# Side-chain swaps in a minibinder against a cysteine hydrolase

Target, a cysteine hydrolase from Gammaproteobacteria: MASNKALVIIDVQNDYFPGGALPLWNVNATLQNILKVAEQAKQRQMPIILVQHVVDPTKQVSDIFNQGSYGVAIHPTLLEAAPNATVVTKTRADAFWETDLTEVLTRFGVSELLLCGMQTQNCVGLTGISKSVKAYKVTLLADCMTAETQHVHLFALGGFGALVPIVNSQLIFD

Starting minibinder, 65 residues: GRLVDVKVIAGEDDAVLIAYLFDDASVGILFVGHFKTKLLEIRLDSPDEEEFEKKAEEVFEELRR

A model of the two together, with the target as the first chain:
Amino acid sequence: MASNKALVIIDVQNDYFPGGALPLWNVNATLQNILKVAEQAKQRQMPIILVQHVVDPTKQVSDIFNQGSYGVAIHPTLLEAAPNATVVTKTRADAFWETDLTEVLTRFGVSELLLCGMQTQNCVGLTGISKSVKAYKVTLLADCMTAETQHVHLFALGGFGALVPIVNSQLIFD
Amino acid sequence: GRLVDVKVIAGEDDAVLIAYLFDDASVGILFVGHFKTKLLEIRLDSPDEEEFEKKAEEVFEELRR
Repeated sequence: MASNKALVIIDVQNDYFPGGALPLWNVNATLQNILKVAEQAKQRQMPIILVQHVVDPTKQVSDIFNQGSYGVAIHPTLLEAAPNATVVTKTRADAFWETDLTEVLTRFGVSELLLCGMQTQNCVGLTGISKSVKAYKVTLLADCMTAETQHVHLFALGGFGALVPIVNSQLIFD
Repeated sequence: GRLVDVKVIAGEDDAVLIAYLFDDASVGILFVGHFKTKLLEIRLDSPDEEEFEKKAEEVFEELRR
């Protein structure tokens, strides 16, 4: 039975974890919540897409996600949990901008997106309000997102929540 | 203060600004761009939504330059 929803997991990459260049607030707990929803998606045969941000250091100065670094790699625990997930690479915050994401979603035949990952105020939020995302019914999973600090995370949830639905994942999967 | 209004401004260049207007004329601002996050607080003359919108747009353009 095919799902009309896809789970899109944005930028869960080593630089955001302890030992990386920009460890985030509450990131390990957020990863555990992401792993739970990835398992629930697998049980429902819901497609999982992993979005990976990659910076070309010859074009942009960045502390994080530089091509070829340890930090750019998707977190290995997530890769182990979603071994058949499609990976889409991006170079800007909007996960649709000049990426394969639209083509991948079209191949899966989905009409709804569940967005999660990091950071709340940046790639997740910007993708969630993008022009391209308007082709879909979009929902952000608040307990599966994080940011530099709790304050930034909550501030961003309040702002983006005025424009797009943001719910806890159990509302979707329970 | 009580929340009066929320403004979200998005640019084509991965920049976004989220602003909250409170009834004491304070404005909380979160700006995001180029993997940068900035939190600001400013104060208007009054909790006027038109003044708030204009100021939010000014701050967005200034910070994304």

## The site

The binder lays four strands against a largely nonpolar helical surface of the target that includes L126, V152, F155, A156, G159, F160 and L163. Target loops flank this surface, presenting R92 and A93 in one place and H53, I64, F65, Q121 and N122 nearby. All structures and binding outcomes here are computed predictions, with no experimental affinity data behind them.

Each round applies one or two swaps to the parent, the best design up to that point. Swaps always refer to binder residues.

## The strands and their flanking loops

In round 1, V8I/F35H makes for a much worse predicted binder. V8, on strand 1, rests against target G159 and L163, whereas the larger I8 meets F160 and L163. In a binder loop, F35 lies against target H53, I64 and F65, but the more polar H35 only grazes D63. The sheet's contacts also shift: binder V6 and Y20 gain some around target G159, while V16, I18 and L30 lose F160, G159 and A156, respectively. Either swap could be responsible, and the parent stays.

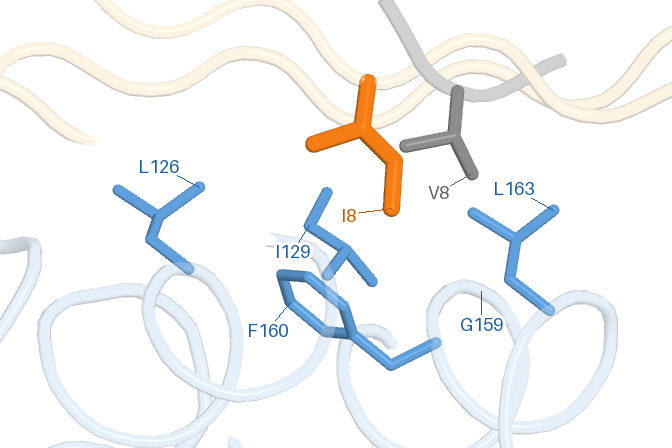
V8I near target G159, F160 and L163, with the old side chain in gray, the new one in orange and target residues in blue, as in all close-ups. Only one of the repeated predictions is pictured each time, with dashes for its possible hydrogen bonds; the text follows the consensus of the predictions, so the two can differ.

Benchmarked against the parent, the D14E/I29T variant of round 2 ranks far lower for predicted binding. It cannot be placed on the target with confidence. In the parent, loop residue D14 forms a salt bridge with target R92 and a hydrogen bond to the backbone of A93, while I29 on strand 3 only brushes F155. Glutamate keeps the charge but may be too long for that backbone bond, and threonine makes the strand more polar. The two effects cannot be separated.

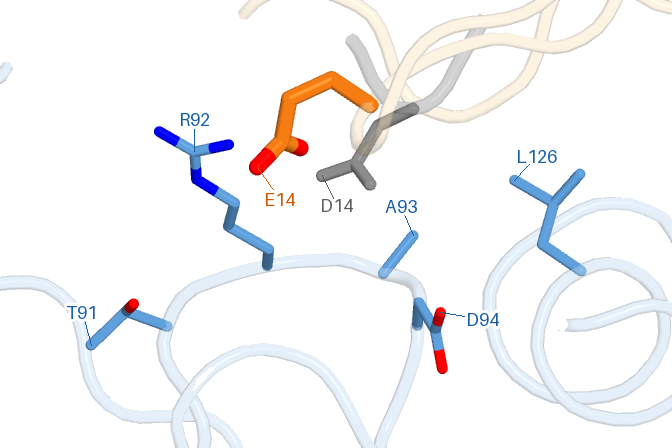
D14E with target T91, R92, A93, D94 and L126.

Relative to the parent, G28E in round 3 strengthens the predicted association with the target. G28, on strand 3, has no side chain and hardly reaches target F155, whereas E28 lies against it. The methylene groups of glutamate can cover an aromatic ring while leaving the charge in water, and replacing glycine may also steady the strand. This variant becomes the parent.

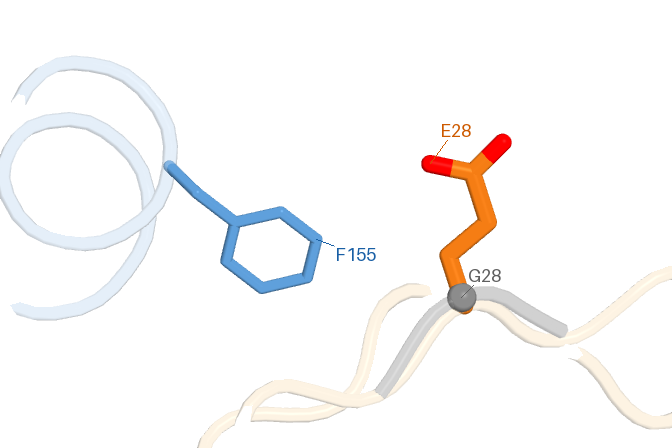
G28E beside target F155.

Round 4 tests V6A/E12D, which makes for a much worse binder in the model. V6, on strand 1, loses its light touch on target G159 when shortened to alanine. The backbone of loop residue E12 hydrogen-bonds to target R92, but D12 lacks this bond and only skims K131. Both swaps shorten a side chain, and neither can be singled out. The G28E parent is retained.

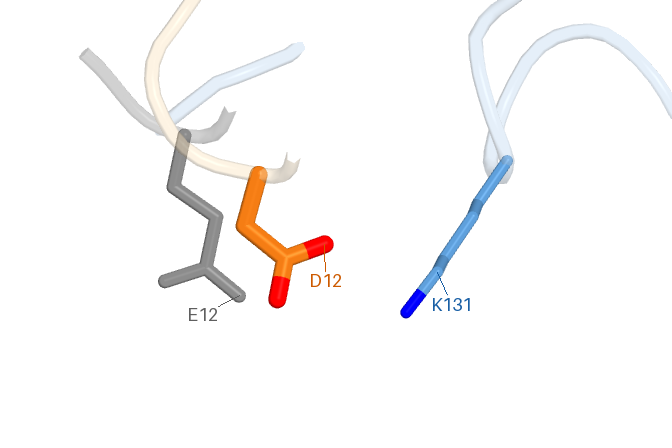
E12D near target K131.

## Around target Q121 and the neighboring loops

In round 5, A10G/T37I ranks higher than the parent for predicted binding. A10, in a loop, has only slight contact with target I129, and G10 has none that persists. On strand 4, T37 hydrogen-bonds to target Q121 and rests against V152; I37 gives up the bond and lies against both residues. Isoleucine keeps the branched shape that suits a strand and adds nonpolar surface, which may be worth more here than the hydroxyl. This round alone cannot divide the credit, and both swaps join G28E in the new parent.

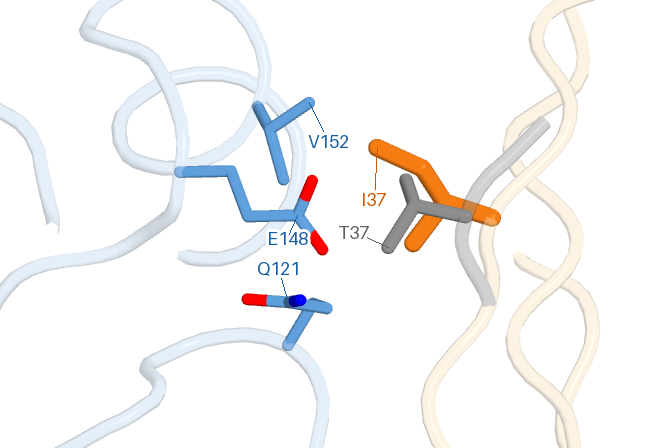
T37I with target Q121, E148 and V152.

V32S/H34F, in round 6, greatly weakens the predicted association. The model finds no reliable placement for the variant. In the parent, V32 on strand 3 sits against target Q121 and N122, and loop residue H34 has no lasting contact with the target. The pair removes nonpolar surface from the interface and adds it to a loop, but the contacts do not show which change matters.

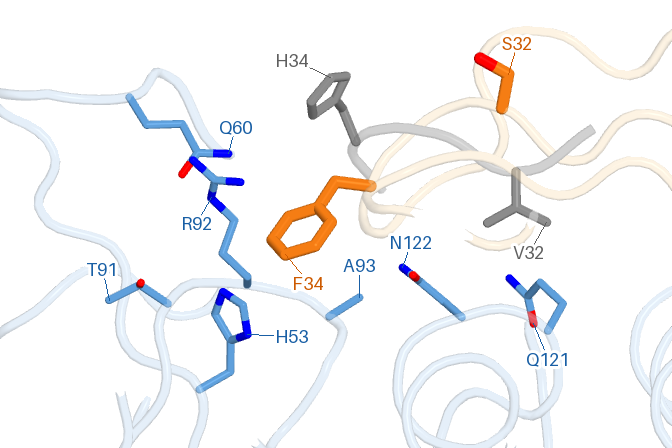
V32S and H34F among target H53, Q60, T91, R92, A93, Q121 and N122.

In round 7, F35I leaves predicted binding about unchanged. The ring of F35 meets target H53 and I64, whereas I35 makes no consistent contact. Elsewhere, binder I37 loses Q121, and D14 recovers a salt bridge with R92 that the current parent lacks. The ring therefore appears dispensable in this background, perhaps because other contacts compensate. With no gain, the parent keeps F35.

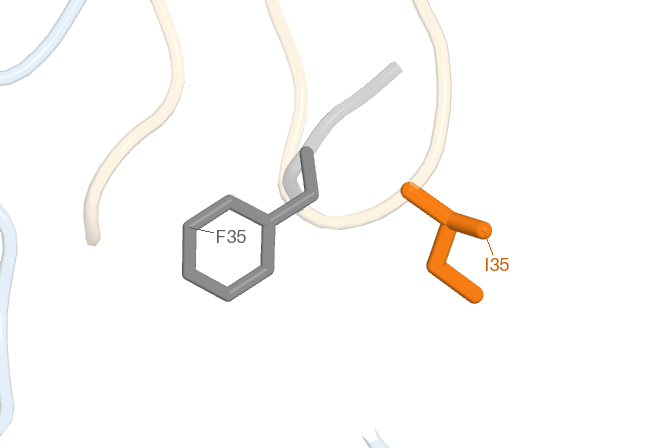
F35I, with the old binder laid onto the new pose and no target residue close enough to be drawn.

## The sheet and its margins

The G11N variant of round 8 ranks below the parent for predicted binding. G11 sits in a loop, just within reach of target L126 and I129, and N11 keeps neither contact. Binder E12 gains a backbone hydrogen bond to R92, but F35 loses H53 and I37 loses Q121. Glycine may permit a turn or a close approach that a polar side chain disturbs, so that the effect spreads across the interface.

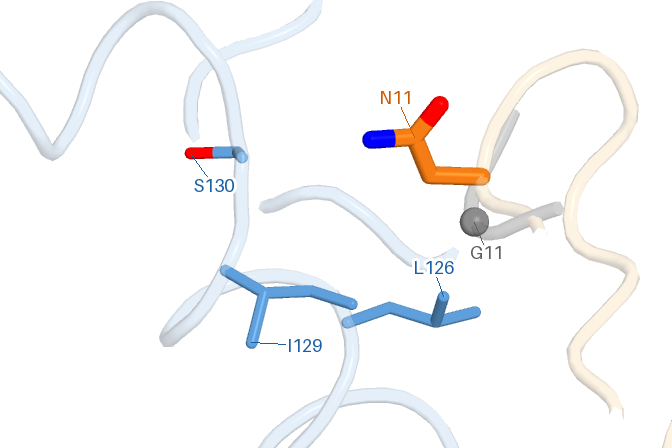
G11N near target L126, I129 and S130.

In round 9, Y20W/I29V sharply weakens the predicted association. No dependable pose emerges. Y20, on strand 2, lies against target F155 and G158 and hydrogen-bonds to the backbone of F155 and G159. Tryptophan is bulkier and lacks the hydroxyl, so it probably cannot reproduce that fit. I29 has little contact with F155, but its replacement could still affect the sheet and may share the blame.

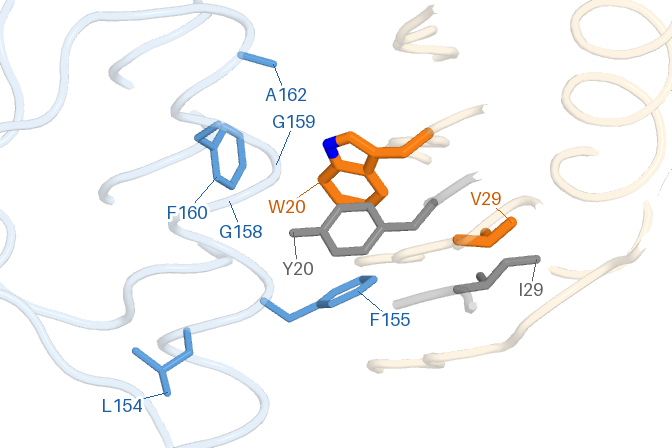
Y20W and I29V with target L154, F155, G158, G159, F160 and A162.

K7L, in round 10, makes for a worse predicted binder. Neither lysine nor leucine at this strand 1 position holds a contact with the target. Even so, binder F35 exchanges target H53 for S62, and I37 loses both Q121 and V152. The effect appears indirect, and the local contacts do not explain it.

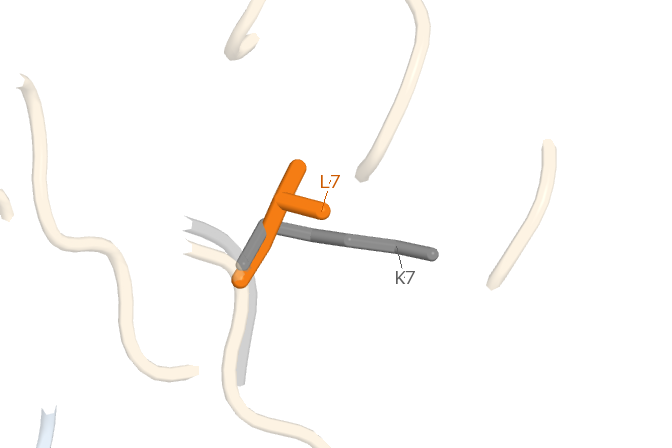
K7L, with no target residue close enough to be drawn.

In round 11, V32S ranks about equally with the parent for predicted binding. Serine replaces the valine's contact against target Q121 and N122 with a hydrogen bond to N122, a reasonable exchange beside polar amides. Binder V8 gains F160, and E12 reaches R92 and W97, while I18, F35 and I37 lose G159, H53 and Q121, respectively. The serine alone thus does not account for the drop in round 6. The parent keeps V32.

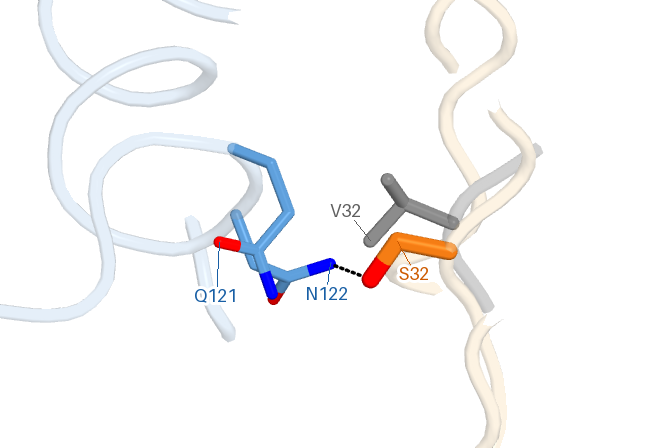
V32S beside target Q121 and N122.

Y20R/F35I, in round 12, leaves the predicted association far weaker than the parent's. The variant has no trustworthy pose. It gives up both the ring that meets target H53 and I64 and the tyrosine anchored along F155, G158 and G159. Since F35I alone is about neutral, suspicion falls on Y20R, whose flexible, charged side chain is a poor substitute for a rigid ring. A joint effect remains possible.

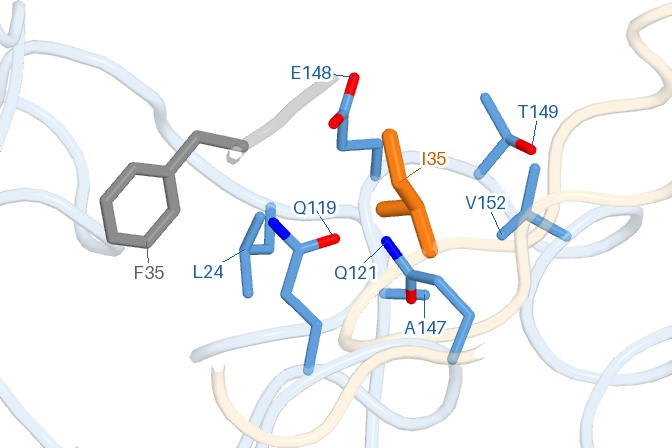
F35I, with the variant laid onto the earlier design's pose, near target L24, Q119, Q121, A147, E148, T149 and V152.

In round 13, I9L/H34F makes for an essentially unchanged binder in the model. Position 9, on strand 1, stays clear of the target with either side chain. F34 reaches target Q60 and S62, which H34 does not, yet the added contact brings no net benefit and the parent stays. Because V32S and H34F are each tolerated in another setting, the loss in round 6 may arise from their combination.

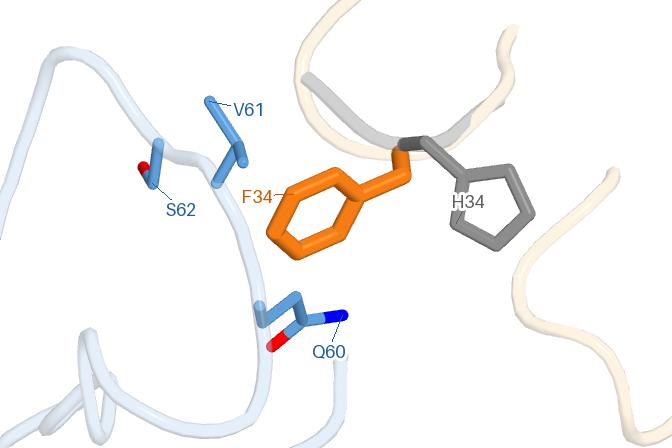
H34F beside target Q60, V61 and S62.

## The helical face and its borders

Benchmarked against the parent, the I18R variant of round 14 ranks far lower for predicted binding. The model cannot settle on a bound arrangement. I18 lies in the middle of the interface on strand 2, against target F155, A156, G159 and F160. Arginine would bring a long, charged side chain into this nonpolar patch with no acidic partner among those residues, which likely explains the loss.

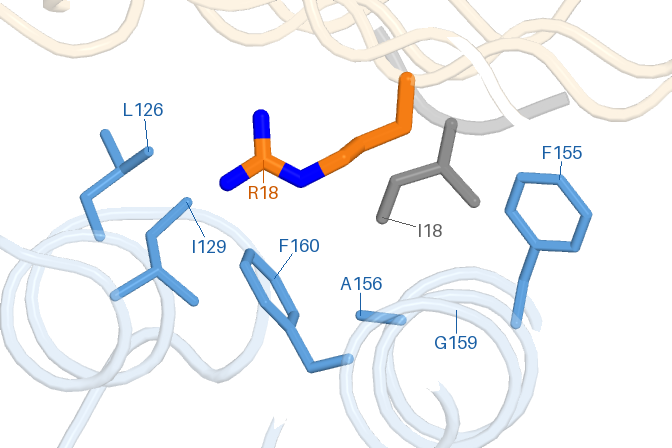
I18R among target L126, I129, F155, A156, G159 and F160.

In round 15, L30F greatly weakens the predicted association. Here too the pose is uncertain. L30, on strand 3, fits against target V152 and F155. Phenylalanine is also hydrophobic, so the likely problem is shape: a larger, rigid ring may keep the sheet from lying close to the helix.

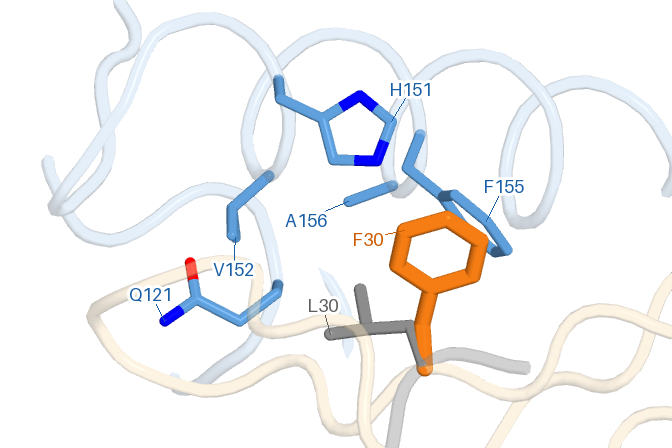
L30F, with the variant laid onto the earlier design's pose, near target Q121, H151, V152, F155 and A156.

E12D/L39I, in round 16, yields a worse predicted binder. E12 only grazes target K131 in this parent, while D12 makes a backbone hydrogen bond to R92. On strand 4, both L39 and I39 contact target H151. The losses lie elsewhere: binder F35 leaves H53 and I64, and I37 exchanges Q121 for E148. These conservative swaps seem to shift how the binder sits, though their separate roles are unresolved.

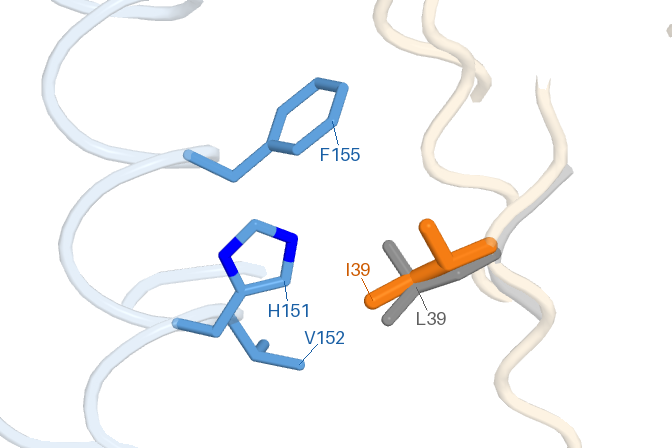
L39I with target H151, V152 and F155.

In round 17, D14W/Y20Q ranks far below the parent for predicted binding. No convincing complex is obtained. Tryptophan removes the carboxylate with which D14 binds the backbone of target A93 and adds bulk beside R92. Glutamine can form hydrogen bonds but lacks the ring that Y20 lays against F155 and G158. Either change could suffice, since both disturb a backbone-directed anchor.

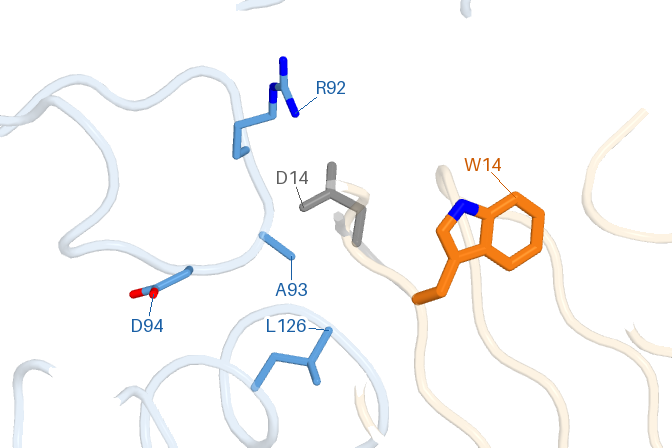
D14W near target R92, A93, D94 and L126.

Relative to the parent, I37T in round 18 weakens the predicted association. Threonine restores the hydrogen bond to target Q121 and keeps V152, while binder D14 regains its salt bridge with R92 and L39 gains F155. These additions do not make up for the isoleucine. The reversal isolates position 37 and supports a real contribution from T37I in round 5, probably through better nonpolar coverage of Q121 and V152.

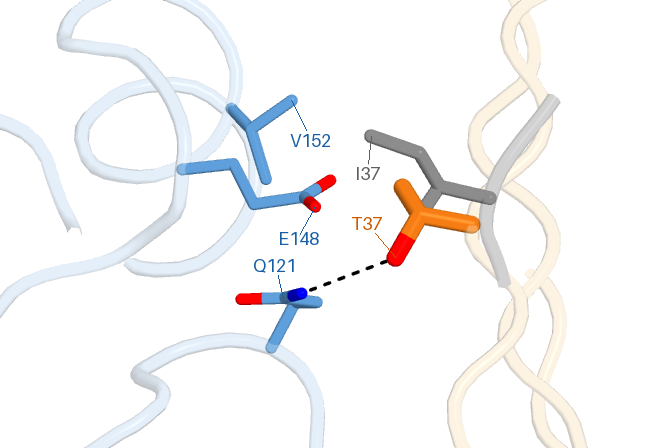
I37T with target Q121, E148 and V152.

## The resulting design

The best design overall is the round 5 variant, A10G/G28E/T37I. Its modelled interface is confident, and its predicted binding is far better than that of the starting design.

Final sequence: GRLVDVKVIGGEDDAVLIAYLFDDASVEILFVGHFKIKLLEIRLDSPDEEEFEKKAEEVFEELRR

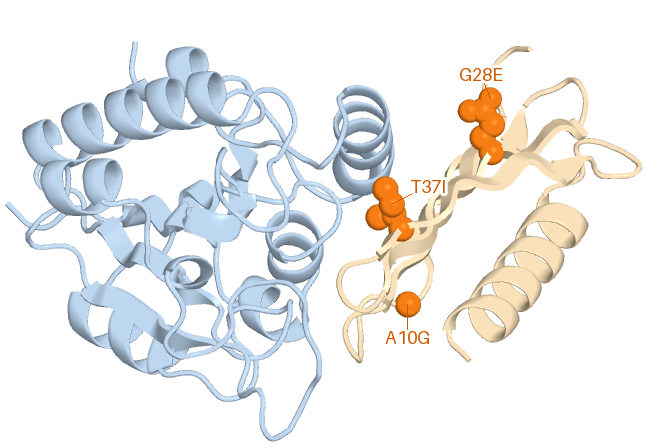
The whole final complex, with the target in pale blue, the binder in pale orange and side chains that differ from the start as orange spheres.

## What the target favors

The predictions favor a close-fitting aliphatic sheet against the target's helical face. Binder I18 covers F155, A156, G159 and F160, and L30 meets V152 and F155, with V8, V16 and L39 extending the surface to L163, L126 and H151. Charge at position 18 and an aromatic ring at position 30 are strongly disfavored. At the edges, glutamate is preferred to glycine at position 28, beside target F155, and isoleucine to threonine at position 37, beside Q121 and V152.

Binder Y20 and D14 appear to anchor the sheet through hydrogen bonds to the target backbone. Every variant that changes either is predicted to bind far worse, although each carries a second swap. Keeping G11 and K7 is also favored, despite their having little or no target contact.

Positions 32, 34 and 35 allow more freedom, but tolerated swaps are not safely combined, as V32S/H34F shows. An extra hydrogen bond or peripheral contact does not reliably improve predicted binding, and the models favor preserving the fit of the nonpolar center and its polar anchors.